The target is a DUF2829 domain-containing protein from Eubacteriales.

Target sequence: MQQVLIIPVLLEERRMRPYSTYLSYKNIEQRMIHMTFEQILPELKAGKKVIRNGWSGAELYVKLVGEGQHDGEKLNPYFLINVSGEGYTVFSPTVCDILADDWKIIE

Starting antibody Fv, with heavy (HC) and light (LC) chains each numbered sequentially: VH: QVHLVQSGAEVKKPGASVKVSCKASGYTFTNSEMHWVRQAPGQRLEWMGWINPDDGIIRYSQKFQDRVTITRDTSASTAYMELSSLRSEDTAVYYCALFIPGSSGRISIIWGQGTMVTVSS VL: DIVMTQSPDSLAVSLGERATINCKSSQNLLLHITGRQKFAWYQQKPGQPPKLLFYWASNRASGVPDRFSGSGSGTDFTLTISSLQAEDVAVYYCHQDLNGLHTFGGGTKVEIK

A model of the two together, with the target as the first chain:
């Protein structure tokens, strides 16, 4: 599996994607609040699901999983992202994700 | 063991609506995507939309977004696709398909048998 | 929005010979968050629903024979049948799901020469 690379050109292209793909009437999830990562982090800790408004649309939501076990060992909390057509995978926020101000809470 | 059974063939007049059902058995409505795909005779596959039955997240094709409504009834393990303002060009076989991500990252896709919808004057 | 262009539209290949199908997308199909190519190949025989051959460009679906291979990345993808058999006569579709929306290519009809 390829690791996601932070490349400034690619990140800027993601941020500038045409709105027409993301703004079709029935494909828009209407959350009217846009938030910073600091603002949504308590909501993640409370069990809420979040996304970035600027993502392509395959990223369905991010959630926080609390302490758990794997093969009898305790695991620290971590994030999961649900991706359309792929299911859950570990979400490791990039610096761009942490500094973003287009986070929103979804139900 | 997973089965998708669709409602039967329909004949409709232009301007009417059709609602196709897709009943799932052999799995639990969780973390999966129920897709609707159609194919007119001799034409390519056209994706119409999907719904996640567990949380109700929906995505629609831009082409169909003004005329299609996808819903589900989790207690009946059934998804529905309703297409309104029918035209003769909507004559096609309509499929439901269930996308199930596997525990090892492997994807499974289960297709319904298809529902023929004929729109004629 | 994302256009998927297959070539050729049809292909006639002798039994036991190699068949090659190409698909080009109008956008790079790499989803950066997962590192996966949001690209699939489907096989469809008359009167049947499509059958998944490959997902994420090169991941083989269950029950797909070894003579099939999927390759490519970004905007250019290839399906290869190394030794065509009679049961491989079908229409083959490429497919993208980069943005949670789906597009199929126009299809490539493979026939025996």
């Amino acid at each position: 599996m390829q690791q996601v690379l932070i490349i400034p050109v690619l990140l800027e292209e993601r941020r500038m994607r045409p709105y027409s793909t993301y703004l079709s009437y029935k494909n828009i999830e209407q959350r009217m609040i846009h938030m910073t990562f600091e603002q949504i982090l308590p909501e993640l800790k409370a069990g809420k699901k979040v996304i970035r408004n600027g993502w392509s649309g395959a990223e369905l939501y991010v959630k926080l999983v609390g302490e758990g076990q794997h093969d009898g060992e305790k695991l620290n909390p971590y994030f999961l992202i649900n991706v359309s057509g792929e299911g859950y995978t570990v979400f490791s926020p990039t610096v761009c994700d942490i500094l973003a101000d287009d986070w929103k809470i979804i139900e | 063991q997973v089965h998708l059974v669709q409602s039967g063939a329909e004949v409709k007049k232009p301007g009417a609506s059709v609602k196709v059902s897709c009943k799932a058995s052999g799995y639990t409505f969780t973390n999966s995507e129920m897709h609707w795909v159609r194919q007119a005779p001799g034409q390519r596959l056209e994706w119409m939309g999907w719904i996640n039955p567990d949380d109700g997240i929906i995505r629609y094709s831009q082409k169909f977004q003004d005329r299609v409504t996808i819903t589900r009834d989790t207690s009946a393990s059934t998804a529905y696709m309703e297409l309104s303002s029918l035209r003769s060009e909507d004559t096609a076989v309509y499929y439901c398909a269930l996308f199930i991500p596997g525990s090892s990252g492997r994807i499974s896709i289960i297709w319904g048998q298809g529902t023929m919808v004929t729109v004629s004057s | 929005d994302i256009v998927m262009t297959q070539s050729p539209d049809s292909l006639a290949v002798s039994l036991g010979e190699r068949a090659t199908i190409n698909c080009k997308s109008s956008q790079n199909l790499l989803l950066h968050i997962t590192g996966r190519q949001k690209f699939a190949w489907y096989q469809q025989k008359p009167g049947q629903p499509p059958k998944l051959l490959f997902y994420w460009a090169s991941n083989r679906a269950s029950g797909v024979p070894d003579r099939f291979s999927g390759s490519g990345s970004g905007t250019d993808f290839t399906l290869t049948i190394s030794s065509l058999q009679a049961e491989d006569v079908a229409v083959y579709y490429c497919h993208q799901d980069l943005n949670g929306l789906h597009t199929f290519g126009g299809g490539t009809k493979v026939e025996i020469k």

All structures and outcomes below are model predictions, untested by experiment.

## Design 1: LC position 32

LC H32F was predicted to be harmless but brought no gain. Neither histidine nor phenylalanine made a lasting target contact from this CDR-L1 position, which probably explains the indifference. The starting antibody remained the incumbent, the best design so far.

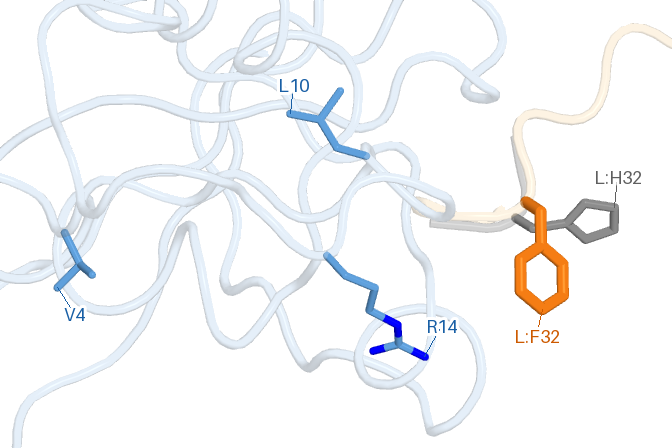
LC H32F, with the old side chain in gray, the new one in orange, and target Val4, Leu10 and Arg14 in blue. Dashes in these pictures mark polar contacts in a single prediction; the text counts only contacts that most of the models share.

## Design 2: CDR-H2 and CDR-L3

HC W50Q + HC R59F + LC D97S greatly underperformed in silico. HC Trp50 had rested against target Leu60, while HC Arg59 and LC Asp97 had only grazed the target. The variant could not be placed reliably. Losing the hydrophobic tryptophan contact is a plausible cause, but no single change was isolated.

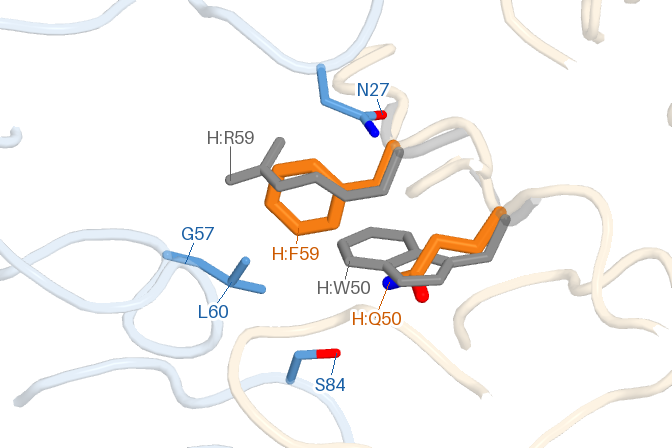
HC R59F + HC W50Q, overlaid on the earlier pose with target Asn27, Gly57, Leu60 and Ser84.

## Design 3: HC position 33

HC E33S was predicted to be severely damaging. In CDR-H1, Glu33 had lain against target Ser84 and hydrogen-bonded to both that residue and the Gly85 backbone. With serine, no dependable binding mode emerged, presumably because a short hydroxyl side chain cannot match the reach of glutamate's carboxylate.

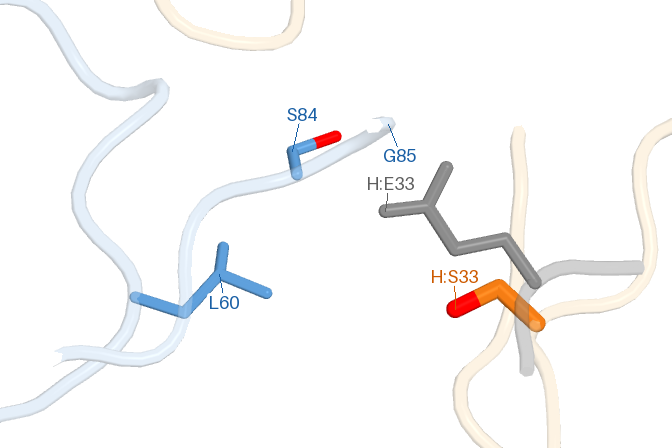
HC E33S, overlaid on the earlier pose with target Leu60, Ser84 and Gly85.

## Design 4: LC position 98

LC L98G gave a better predicted binder, which became the incumbent. This CDR-L3 residue hydrogen-bonded to target Ser56 through its backbone, so the bond survived removal of the side chain. The unchanged contact does not explain the gain, although glycine may have let the loop settle more comfortably.

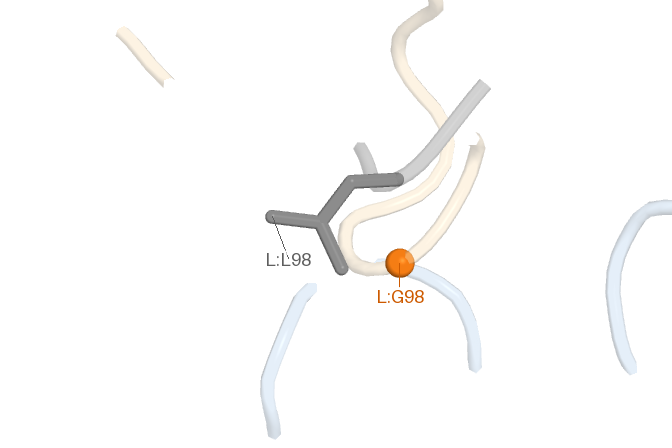
LC L98G, with no target residue near enough to be drawn.

## Design 5: HC position 108

HC S108K performed about as well as the incumbent in silico and was not kept. Neither residue steadily engaged the target from this part of CDR-H3, so the added length and positive charge apparently had little to act on.

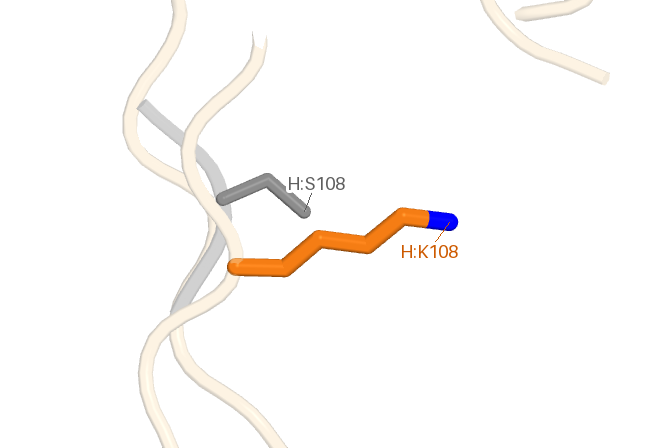
HC S108K, with no target residue within drawing range.

## Design 6: LC position 38

With LC K38I, the antibody was a far poorer predicted binder. Lys38 of CDR-L1 had lain along target Glu86, formed a salt bridge with it and hydrogen-bonded to the target Ser84 backbone. Isoleucine can supply neither polar interaction, a likely reason why no convincing complex was found.

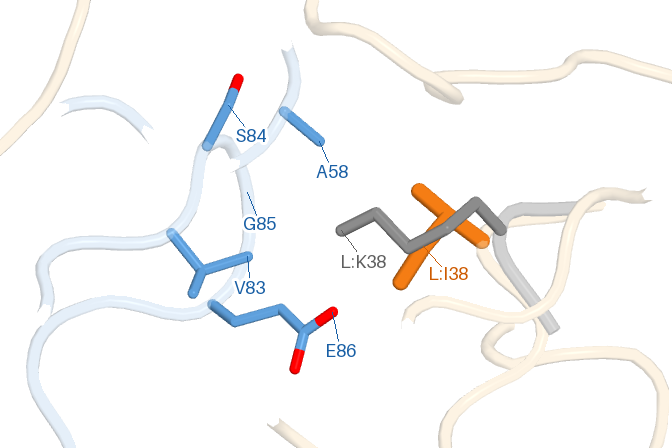
LC K38I, overlaid on the earlier pose with target Ala58 and Val83 to Glu86.

## Design 7: LC position 100

LC G100Y was predicted to be very harmful. Gly100 of CDR-L3 had brushed target Gly57, Ala58 and Ser84, and the tyrosine variant had no reliable placement. A glycine with only faint contacts may still matter because there is little room for anything larger.

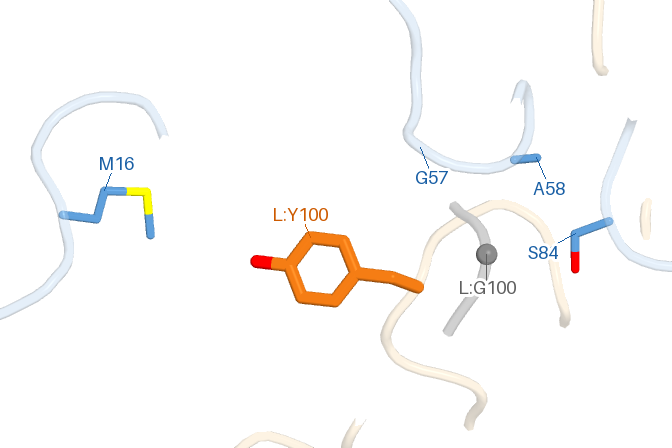
LC G100Y, overlaid on the earlier pose with target Met16, Gly57, Ala58 and Ser84.

## Design 8: LC position 100 revisited

LC G100I also underperformed the incumbent by a wide margin in silico. The binder shifted, and isoleucine only skimmed target Ser56 and Gly57. The failure of both an aromatic and a branched side chain suggests that this position needs glycine's small size or backbone freedom.

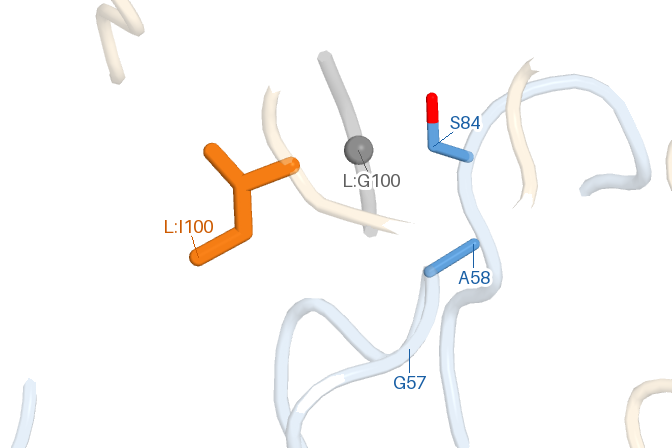
LC G100I beside target Gly57, Ala58 and Ser84.

## Design 9: HC position 101

HC P101T was predicted to be tolerated, without displacing the incumbent. Pro101 of CDR-H3 had leaned on target Glu86 and Gly87, whereas threonine met only Glu86. Neither the rigid ring nor the Gly87 contact appeared essential.

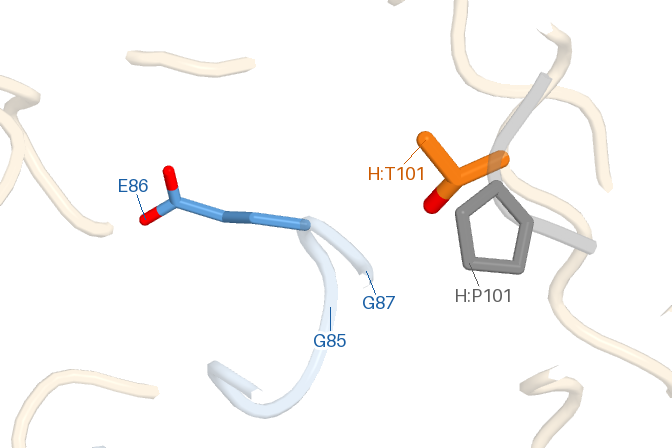
HC P101T beside target Gly85, Glu86 and Gly87.

## Design 10: LC position 99

LC N99Y produced a poorer predicted binder. Asn99 of CDR-L3 had lightly touched target Ser56, Gly57 and Ala58, while tyrosine pressed against Ser56. That firmer contact does not account for the decline, though a bulky ring may fit poorly beside this loop of small residues.

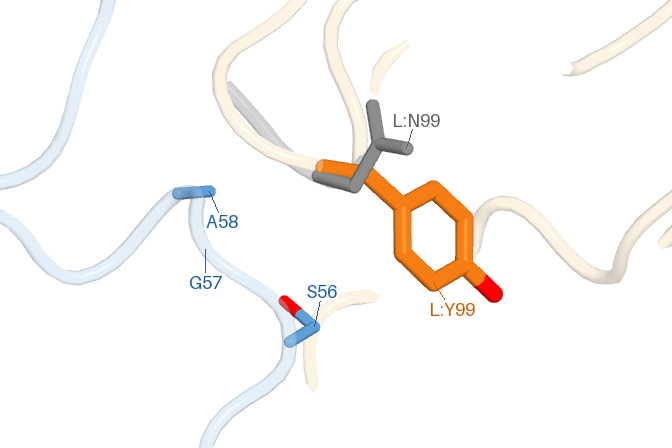
LC N99Y beside target Ser56, Gly57 and Ala58.

## Design 11: CDR-H2, CDR-H3 and CDR-L3

HC D54E + HC I109V + LC N99T outperformed the incumbent in silico, and all three changes were carried forward. Neither HC position had a persistent target contact before or after. LC Thr99 replaced asparagine's glancing contacts by nestling against target Ser56 and forming a backbone-to-backbone hydrogen bond with target Ala58. The compact threonine may have aligned the two backbones as tyrosine had not, but its contribution cannot be separated from those of the HC changes.

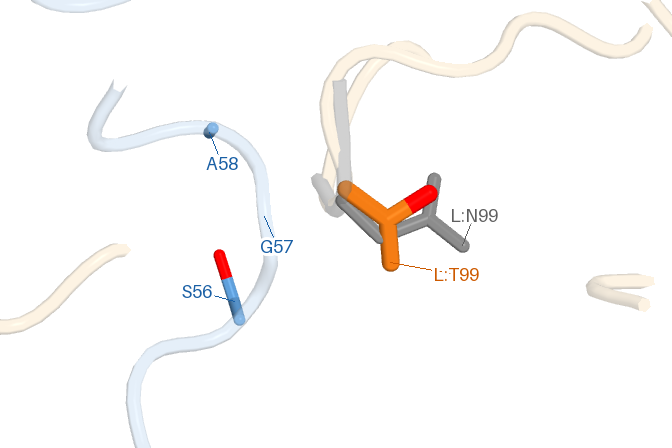
LC N99T beside target Ser56, Gly57 and Ala58.

## Design 12: LC position 34

LC T34E was predicted to be highly damaging. Thr34 of CDR-L1 had sat against target Val83 and Glu86, hydrogen-bonding to the latter. The variant adopted a different pose, in which LC Glu34 met target Phe91 and hydrogen-bonded to the Ser92 backbone. Repulsion between the new carboxylate and target Glu86 probably disfavored the original arrangement.

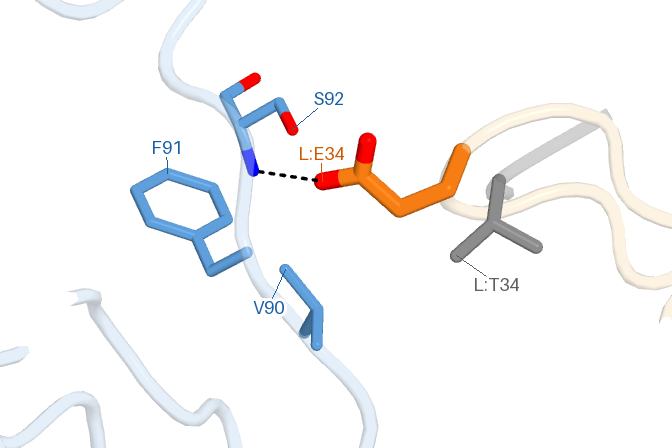
LC T34E, with the old binder overlaid on the new pose beside target Val90, Phe91 and Ser92.

## Design 13: LC position 31

LC L31V made a much poorer predicted binder. Leu31 of CDR-L1 had rested on target Ala58, but valine only grazed that residue, Ser56, Glu59 and Val83. The binder shifted: LC Ile33 gained contact with target Trp55, while HC Asn31 lost its hydrogen bond to target Asn82 and its contact with Tyr88, and HC Pro101 left target Gly87. Leucine's extra reach may therefore help seat both chains.

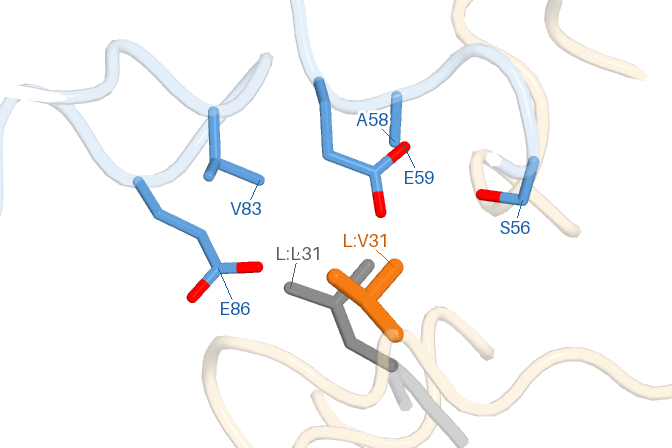
LC L31V among target Ser56, Ala58, Glu59, Val83 and Glu86.

## Design 14: CDR-H2, CDR-L1 and CDR-L3

HC N52S + LC K38G + LC D97G fell far below the incumbent in silico. HC position 52 lost a faint contact with target Asn82, and LC Gly97 merely brushed target Ala58. LC Gly38 gave up lysine's salt bridge to target Glu86 and hydrogen bond to Ser84. New contacts, HC Ile57 with target Leu60 and LC Ile33 with target Trp55, did not compensate. Design 6 makes the missing lysine the leading suspect, although the other changes may have contributed.

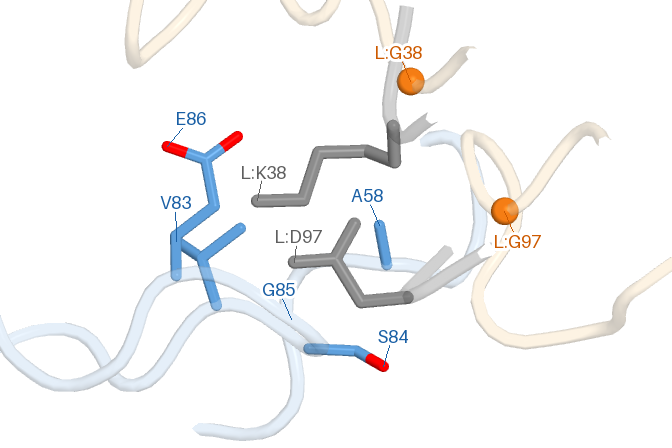
LC K38G + LC D97G beside target Ala58 and Val83 to Glu86.

## Design 15: LC position 33

LC I33T was predicted to be advantageous and was retained. Ile33 of CDR-L1 had lain against target Glu59 and Phe91. Threonine exchanged the Phe91 contact for one with Trp55, stayed against Glu59 and added a hydrogen bond to it. LC Leu31 also gained contact with Glu59. A hydroxyl probably suits this acidic neighbor better than pure hydrocarbon does, while threonine's methyl group still offers some nonpolar surface.

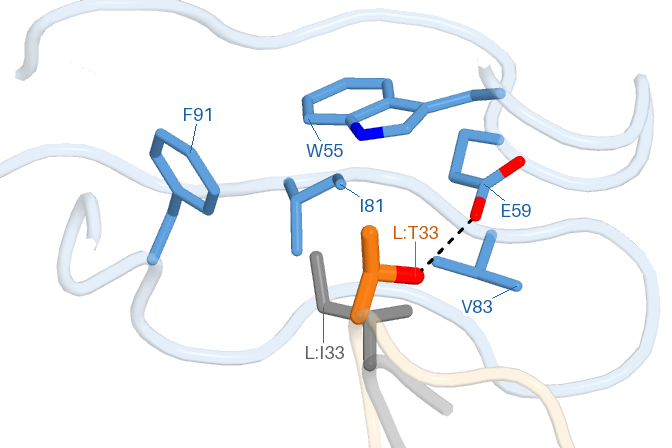
LC I33T among target Trp55, Glu59, Ile81, Val83 and Phe91.

## What the predictions favor

Design 15 was the best overall, carrying HC D54E + HC I109V + LC I33T + LC L98G + LC N99T. It was a far better predicted binder than the starting antibody, and its interface was modelled with moderate confidence.

Final sequence: VH: QVHLVQSGAEVKKPGASVKVSCKASGYTFTNSEMHWVRQAPGQRLEWMGWINPEDGIIRYSQKFQDRVTITRDTSASTAYMELSSLRSEDTAVYYCALFIPGSSGRISVIWGQGTMVTVSS VL: DIVMTQSPDSLAVSLGERATINCKSSQNLLLHTTGRQKFAWYQQKPGQPPKLLFYWASNRASGVPDRFSGSGSGTDFTLTISSLQAEDVAVYYCHQDGTGLHTFGGGTKVEIK

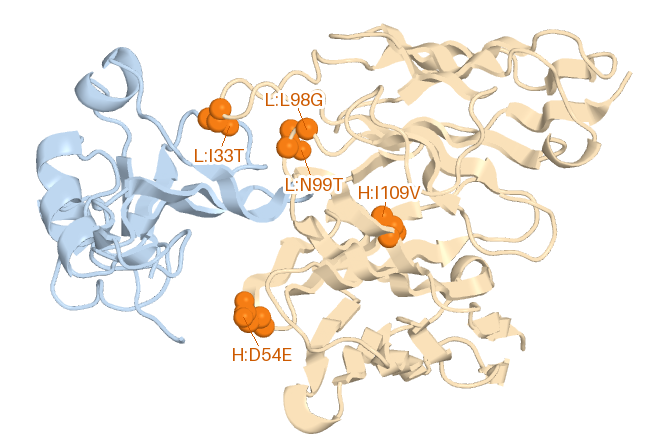
The final complex, with the target in pale blue, the binder in pale orange and the side chains that differ from the start as orange spheres.

The predictions favor polar partners for target Ser84 to Glu86: a long acidic side chain at HC 33, a positively charged lysine at LC 38 and a neutral hydrogen-bonding threonine at LC 34. LC Arg36 and LC Trp56 also flanked target Glu86, while HC Asn31, Trp50 and Ile57 met the target's strands, but none of these was varied alone.

Against target Trp55 to Glu59, the predictions favor leucine at LC 31, a small hydrogen-bond donor at LC 33 and compact CDR-L3 residues that bond through the backbone. That means glycine at LC 98 and, less certainly, threonine at LC 99, with glycine preserved at LC 100.

They disfavor bulk at LC 99 or LC 100, negative charge at LC 34, loss of LC Lys38, and shorter side chains at HC 33 or LC 31. The changes tried at LC 32, HC 101 and HC 108 made little predicted difference.